The target was a ubiquinol-cytochrome c chaperone domain-containing protein from Oceanibaculum, possibly a single domain of it. Its binding site lay mostly on helices, with an adjoining loop, and mixed aromatic and aliphatic side chains with polar and charged ones.

Target sequence: MLERLFGRRPAAPDPVYSLYGELVDLARQPEPYLALGVPDTLDGRFEMVSLYVYLTLRRLRSEGKSAAPFSQGLFDAMFADMDQSLRELGAGDLGVGPRVKKMAEAFFGRVSAYDRGLAADDAALSEALRRNLYGTVEPTDGQLAAMVAKMRALETAFAAEPTEGLLAGHLSPALAARKEPS

Starting design, a helical minibinder of 64 residues: MLFMKIIIELIEEVEEKMKEEGNEDATLDEIMDYLSEDFYDAVDLIFGMNREELREFLKEVLEK

Co-folded model of the target and the binder:
Amino acid sequence: MLERLFGRRPAAPDPVYSLYGELVDLARQPEPYLALGVPDTLDGRFEMVSLYVYLTLRRLRSEGKSAAPFSQGLFDAMFADMDQSLRELGAGDLGVGPRVKKMAEAFFGRVSAYDRGLAADDAALSEALRRNLYGTVEPTDGQLAAMVAKMRALETAFAAEPTEGLLAGHLSPALAARKEPS
Amino acid sequence: MLFMKIIIELIEEVEEKMKEEGNEDATLDEIMDYLSEDFYDAVDLIFGMNREELREFLKEVLEK
């Protein structure tokens, strides 16, 4: 039903698509939209998926070139999914290539902003989230602070993910259980 | 691979823009100086390549 708006169902044997599906499931949790002020629009859903993909890529960065093919595959899966979703919503086939390129450039900016925010302090991370996740809306100070805390908790949780599990297309039970608190 | 296709398209776009600005024979180094730090951060994150590694890769792919 709404699977088209968050992406197609991945084929089971491809670990990249398996992991991507798990990340989309995390991005579908209602809490950010219902309680934290993330807009429940195509753009807001894309930003949440992008955030989880970013955190995964950040986690795999320490593995260097050995994980690079997987990281590239995950990026490709996300953008293929977004491209497919936009086509299904009538975004026009002739404009898809330029749109995907613009979306990739925007993702590059998010990588840079989130890296700076996570490396610095809560004010820097708050500004990165305000500009990127909340770009079209005004969260309350409480919502923004809660999202900062959530992102740092997710960074810690992803840092604890075993490499072998991620490359096999799995989130550990501890991280997968976060879907339930929604 | 979509990410590599995007990289190549961005490089070609910069090259074309530089031609429009009068630099018809831009070197790879000149093209790479035009690219943003956000781009290089993403290449590092996704490909695990620093700027010099990307330069060597692009020389081979683009015959520069």

All structures and outcomes here were predicted computationally, and none was checked by experiment. Each trial made substitutions in the template, the best binder so far, and was compared with it.

## Trial 1: Leu2Gln

Leu2, in the binder's first helix, lay against target Asp76, Phe79 and Val100, with a backbone hydrogen bond to Asp76. Leu2Gln was expected to make little difference and was not kept. Glutamine lost only the Val100 contact, which suggested that this contact was dispensable.

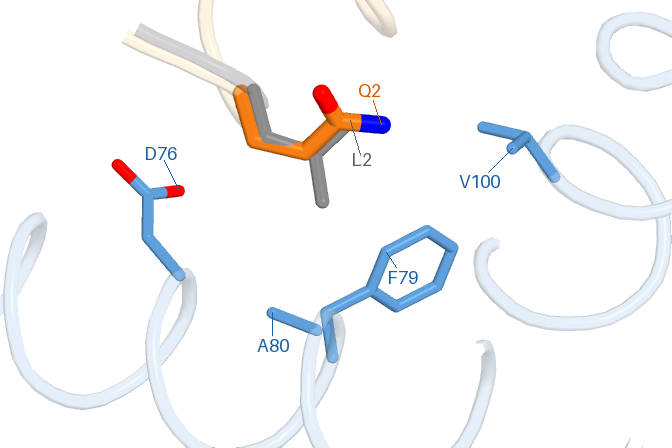
Leu2Gln, with the old side chain in gray, the new one in orange, and target Asp76, Phe79, Ala80 and Val100 in blue. In every panel, a dashed line is a polar contact in that particular model; the discussion ignores those that don't recur across predictions.

## Trial 2: Asp38Gln

In the binder's third helix, Asp38 touched target Phe108 and Gly109 and hydrogen-bonded to Ser112. The prediction for Asp38Gln was neutral, so the template stood. Glutamine rested against Phe108 and Ser112 without the hydrogen bond, so neither that bond nor the negative charge appeared essential.

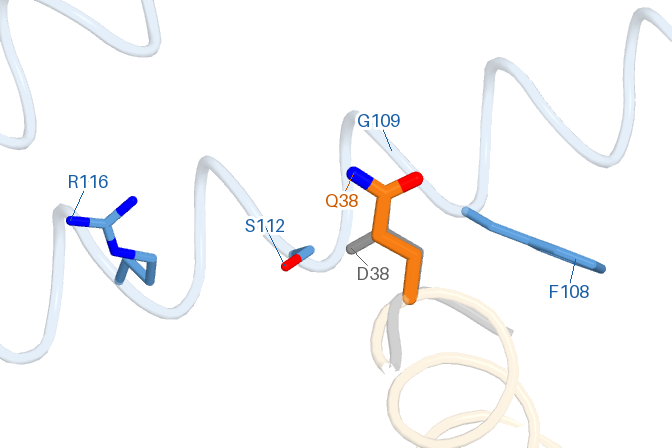
Asp38Gln beside target Phe108, Gly109, Ser112 and Arg116.

## Trial 3: Ala42Asn

Binder Ala42, one turn further along, placed its methyl group against target Phe108. Ala42Asn was expected to hurt badly and was discarded. The variant could not be placed reliably on the target. A larger, polar side chain probably fitted poorly so close to the aromatic ring.

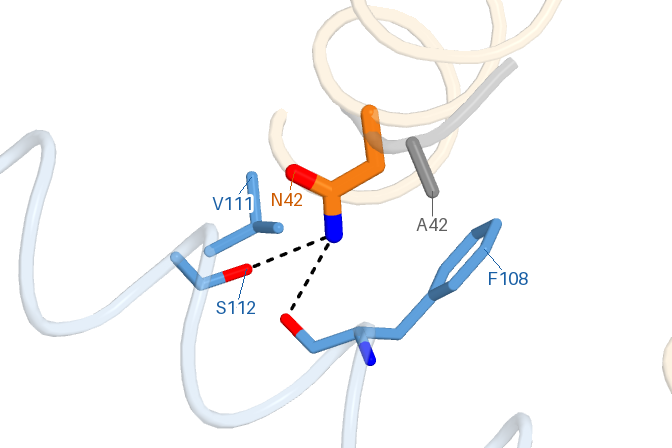
Ala42Asn with target Phe108, Val111 and Ser112.

## Trial 4: Met1Asn

Met1, at the binder's amino terminus, only grazed target Gln72 and Asp76. Met1Asn was expected neither to help nor to hurt, and methionine stayed. Asparagine met Gln72 and hydrogen-bonded to it, but such a bond at a chain end may offer little over a bond to water.

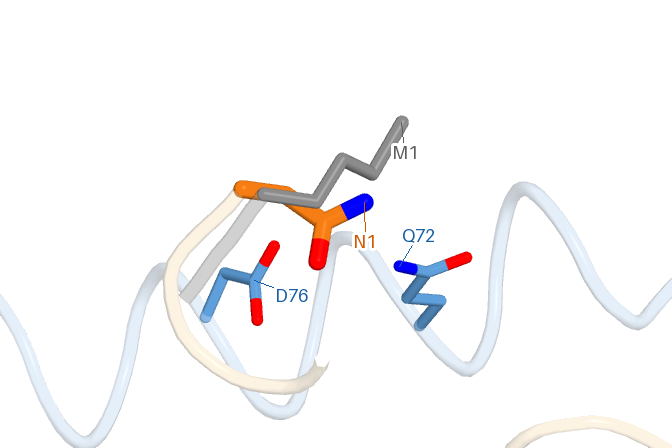
Met1Asn near target Gln72 and Asp76.

## Trial 5: Glu13Gln + Asp38Asn + Ala42Leu

Glu13, in the binder's first helix, formed a salt bridge with target Lys101 while sitting near the like-charged Glu105. Binder Asp38 and Ala42 both touched target Phe108. Together, the substitutions were expected to hurt severely, and none was kept. No dependable bound structure emerged. Crowding at position 42 would agree with the Ala42Asn result, although the loss of charge at positions 13 and 38 could also have mattered.

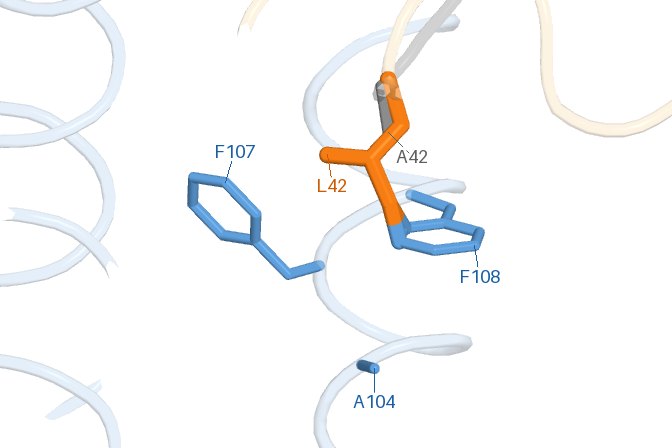
Ala42Leu with target Ala104, Phe107 and Phe108.

## Trial 6: Leu45Glu

From the third helix, binder Leu45 reached target Tyr54, Leu57 and Val111. Leu45Glu was expected to hurt greatly, so leucine remained. The variant's position on the target was uncertain. The likely cause was the cost of stripping water from a carboxylate to set it against a hydrophobic patch.

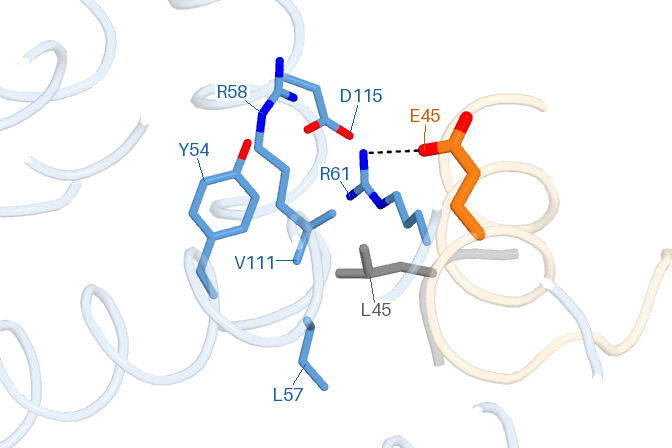
Leu45Glu among target Tyr54, Leu57, Arg58, Arg61, Val111 and Asp115.

## Trial 7: Glu9Asp

Glu9, in the binder's first helix, made only glancing contact with target Lys101. No real change was expected from Glu9Asp, and it was set aside. The shorter aspartate kept the same charge and the same marginal contact, which probably explained the similar result.

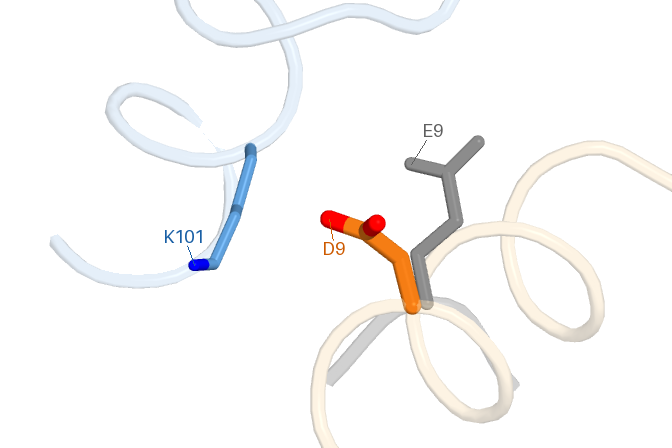
Glu9Asp beside target Lys101.

## Trial 8: Phe3Tyr

Binder Phe3, early in the first helix, lay against target Phe75 and Phe108, and its backbone bonded to Asp76. Phe3Tyr came out about even in the prediction and was not adopted. Tyrosine kept Phe75 and the backbone bond, left Phe108, and hydrogen-bonded to target Gln72. Elsewhere, binder Asp38 traded its bond to target Ser112 for a salt bridge with Arg116, among other shifts. The gains and losses may have cancelled.

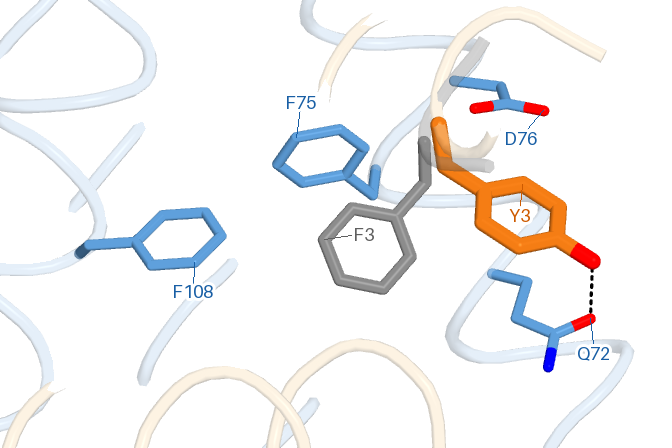
Phe3Tyr with target Gln72, Phe75, Asp76 and Phe108.

## Trial 9: Leu10Phe

Midway along the first helix, binder Leu10 touched target Lys101 and Glu105. Leu10Phe was expected to help, and the variant became the template. Phenylalanine retained both contacts and also reached target Phe108. The larger ring plausibly extended the hydrophobic interface by meeting another aromatic side chain.

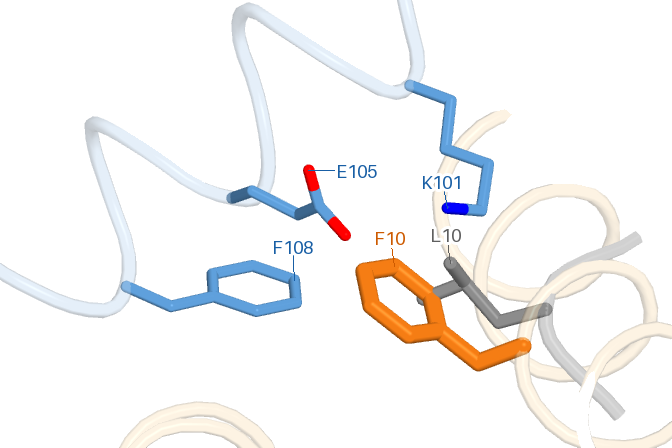
Leu10Phe with target Lys101, Glu105 and Phe108.

## Trial 10: Ile6Trp

Binder Ile6, on the same helical face, sat among target Phe75, Val100 and Ala104. Ile6Trp was expected to hurt a great deal and was dropped. The model found no trustworthy arrangement of the complex. Although tryptophan is hydrophobic, its rigid double ring was probably too bulky for this space.

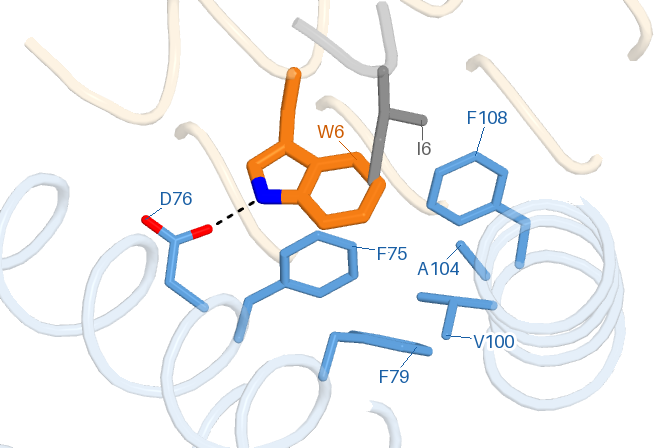
Ile6Trp among target Phe75, Phe79, Val100, Ala104 and Phe108.

## Trial 11: Leu2Val + Phe3Thr + Phe10Val

In the template, Leu2 touched target Asp76 and Val100, Phe3 touched target Phe75 and Phe108, and Phe10 touched target Lys101, Glu105 and Phe108. Shrinking all three was expected to hurt sharply, so the template held. Both valines scarcely reached the target, while threonine hydrogen-bonded to target Asp76 and the Gln72 backbone. Neither position 3 nor position 10 still met Phe108. The new polar bonds apparently could not replace the lost packing, though no single substitution could be blamed.

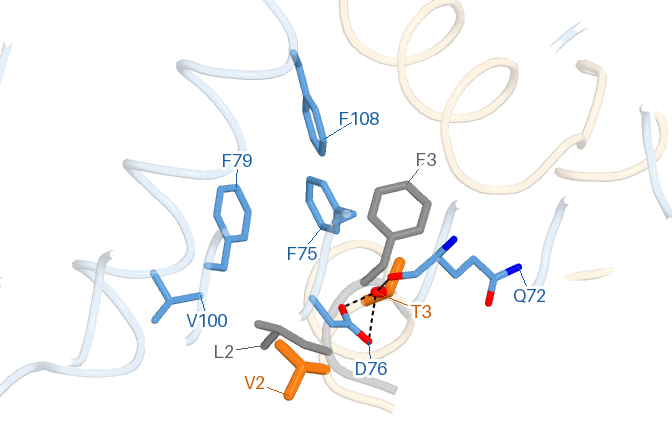
Leu2Val + Phe3Thr with target Gln72, Phe75, Asp76, Phe79, Val100 and Phe108.

## Trial 12: Glu9Arg

Binder Glu9 only brushed target Gly97 and Lys101. Reversing its charge with Glu9Arg was expected to help, and the substitution was carried forward. Arginine lay against target Val96, Pro98 and Lys101. Nearby, binder Lys5 gained hydrogen bonds to the backbone of target Gly92 and Leu94, and binder Ile6 reached Val96. Binder Glu13 also no longer sat close to target Glu105. The benefit probably came from a longer side chain engaging the target's loop, which neither acidic residue had done firmly.

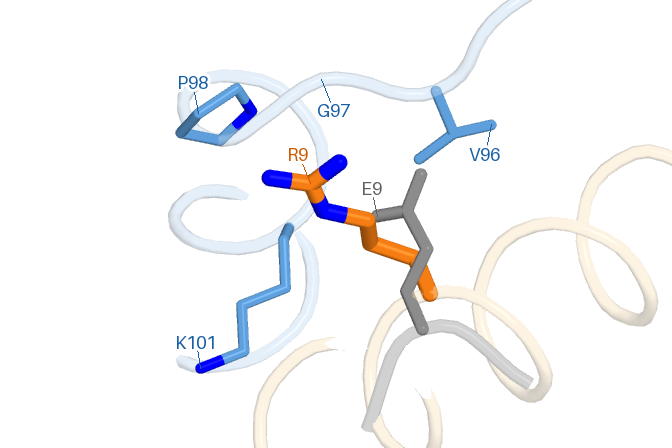
Glu9Arg beside target Val96, Gly97, Pro98 and Lys101.

## Trial 13: Phe47Ala

Phe47, at the end of the binder's third helix, rested on target Gln72. Phe47Ala was expected to hurt heavily, and the template was unchanged. No reliable binding geometry was obtained. The Gln72 contact alone hardly explained so large an effect; the ring may also have supported the binder's own structure in this template.

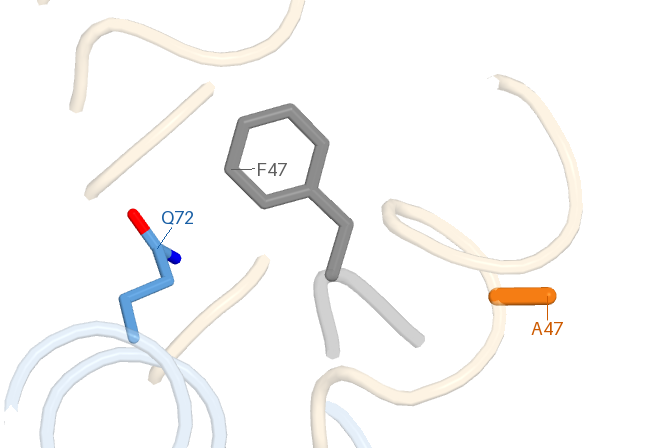
Phe47Ala near target Gln72, with the variant superimposed on the template's pose.

## Trial 14: Ile31Lys

Ile31, in the binder's second helix, had no consistent contact with the target. Ile31Lys was expected to have little effect and was not retained. Lysine likewise found no steady partner there. Small gains elsewhere, including binder Phe39 against target Phe108, apparently added little.

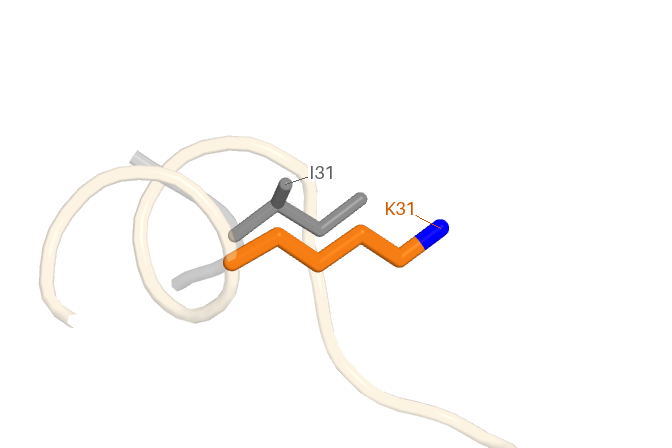
Ile31Lys, with no target residue near enough to be drawn.

## Trial 15: Ile31Lys + Phe47Ala + Met49Trp

Of these binder residues, only Phe47 steadily touched the target, at Gln72; Ile31 lay in the second helix and Met49 in the loop after the third. The combination was expected to help, and all three substitutions entered the template. Lys31 made no lasting target contact, Ala47 skimmed target Ala68 and Gln72, and Trp49 just reached target Lys65. Binder Phe3 gained target Gln72 and binder Phe39 gained target Phe108, but both had also done so with Ile31Lys alone.

The contacts therefore did not explain the improvement. Tryptophan may have replaced bulk lost at position 47, but it was never tried alone. The effect of Phe47Ala evidently depended on the surrounding sequence.

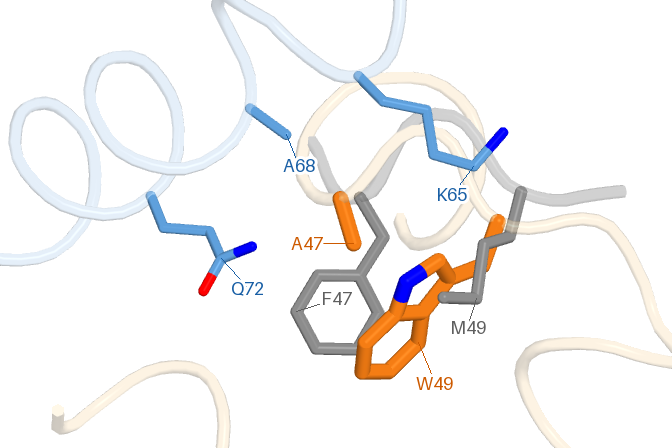
Phe47Ala + Met49Trp near target Lys65, Ala68 and Gln72.

## Trial 16: Met18Leu

Binder Met18, late in the first helix, made no regular contact with the target. Met18Leu left the prediction essentially unchanged and was not taken up. Leucine also stayed off the interface, where one hydrophobic residue presumably served as well as the other.

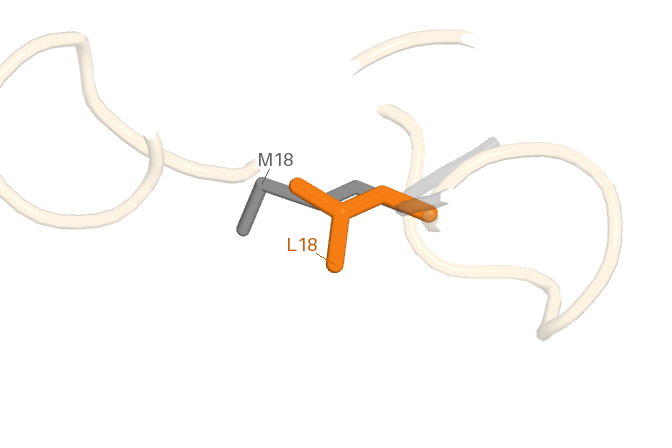
Met18Leu, with no target residue close enough to show.

## Trial 17: Arg9Glu + Phe10Leu + Trp49Met

These substitutions restored three starting residues. Binder Arg9 had touched target Val96, Pro98 and Lys101, Phe10 had touched target Lys101, Glu105 and Phe108, and Trp49 had grazed target Lys65. The reversal was expected to hurt greatly and was rejected. Glu9 kept only Lys101, Leu10 lost Phe108, and Met49 still grazed Lys65. The binder's amino-terminal end also lost contacts with target Leu86, Leu89 and Gly90. This agreed with the earlier single substitutions at positions 9 and 10, but the share due to position 49 remained unknown.

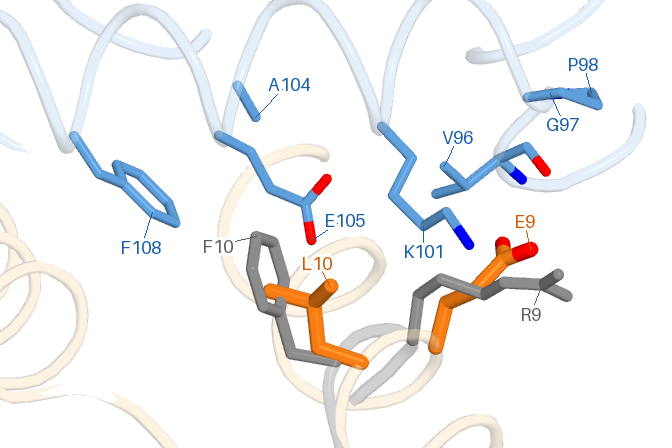
Arg9Glu + Phe10Leu with target Val96, Pro98, Lys101, Glu105 and Phe108.

## The final design and the target's preferences

The best design came from trial 15 and carried Glu9Arg + Leu10Phe + Ile31Lys + Phe47Ala + Met49Trp. It was predicted to be far better than the start, and its interface was modelled with confidence.

Final sequence: MLFMKIIIRFIEEVEEKMKEEGNEDATLDEKMDYLSEDFYDAVDLIAGWNREELREFLKEVLEK

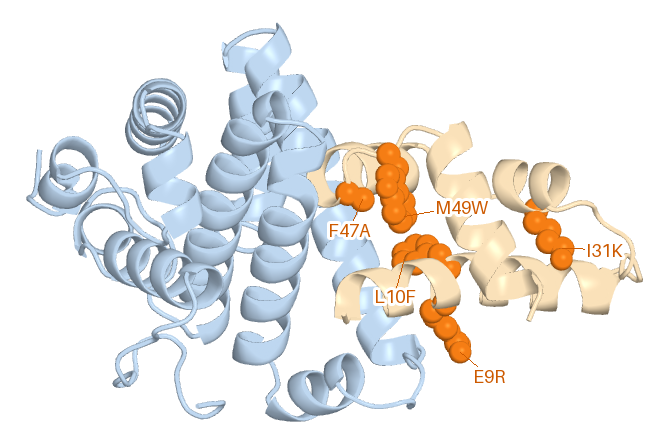
The final complex, with the target in pale blue, the binder in pale orange, and side chains that differ from the start as orange spheres.

The predictions favored an interface carried by the binder's first and third helices. On the first, they favored a medium-sized hydrophobic residue at position 6, arginine at 9 reaching target Val96 and Pro98, and phenylalanine at 10 reaching target Phe108. Position 3 accepted either phenylalanine or tyrosine against target Phe75. On the third helix, they favored a small residue at 42 against target Phe108 and a hydrophobic one at 45 against target Tyr54, Leu57 and Val111. Binder positions 1, 2, 18, 31 and 38 tolerated the single substitutions tried.

The predictions argued against a very bulky ring at binder position 6, larger side chains at 42, a negative charge at 45, and shrinking positions 2, 3 and 10 together. Alanine at 47 was favored only in the company of binder Lys31 and Trp49.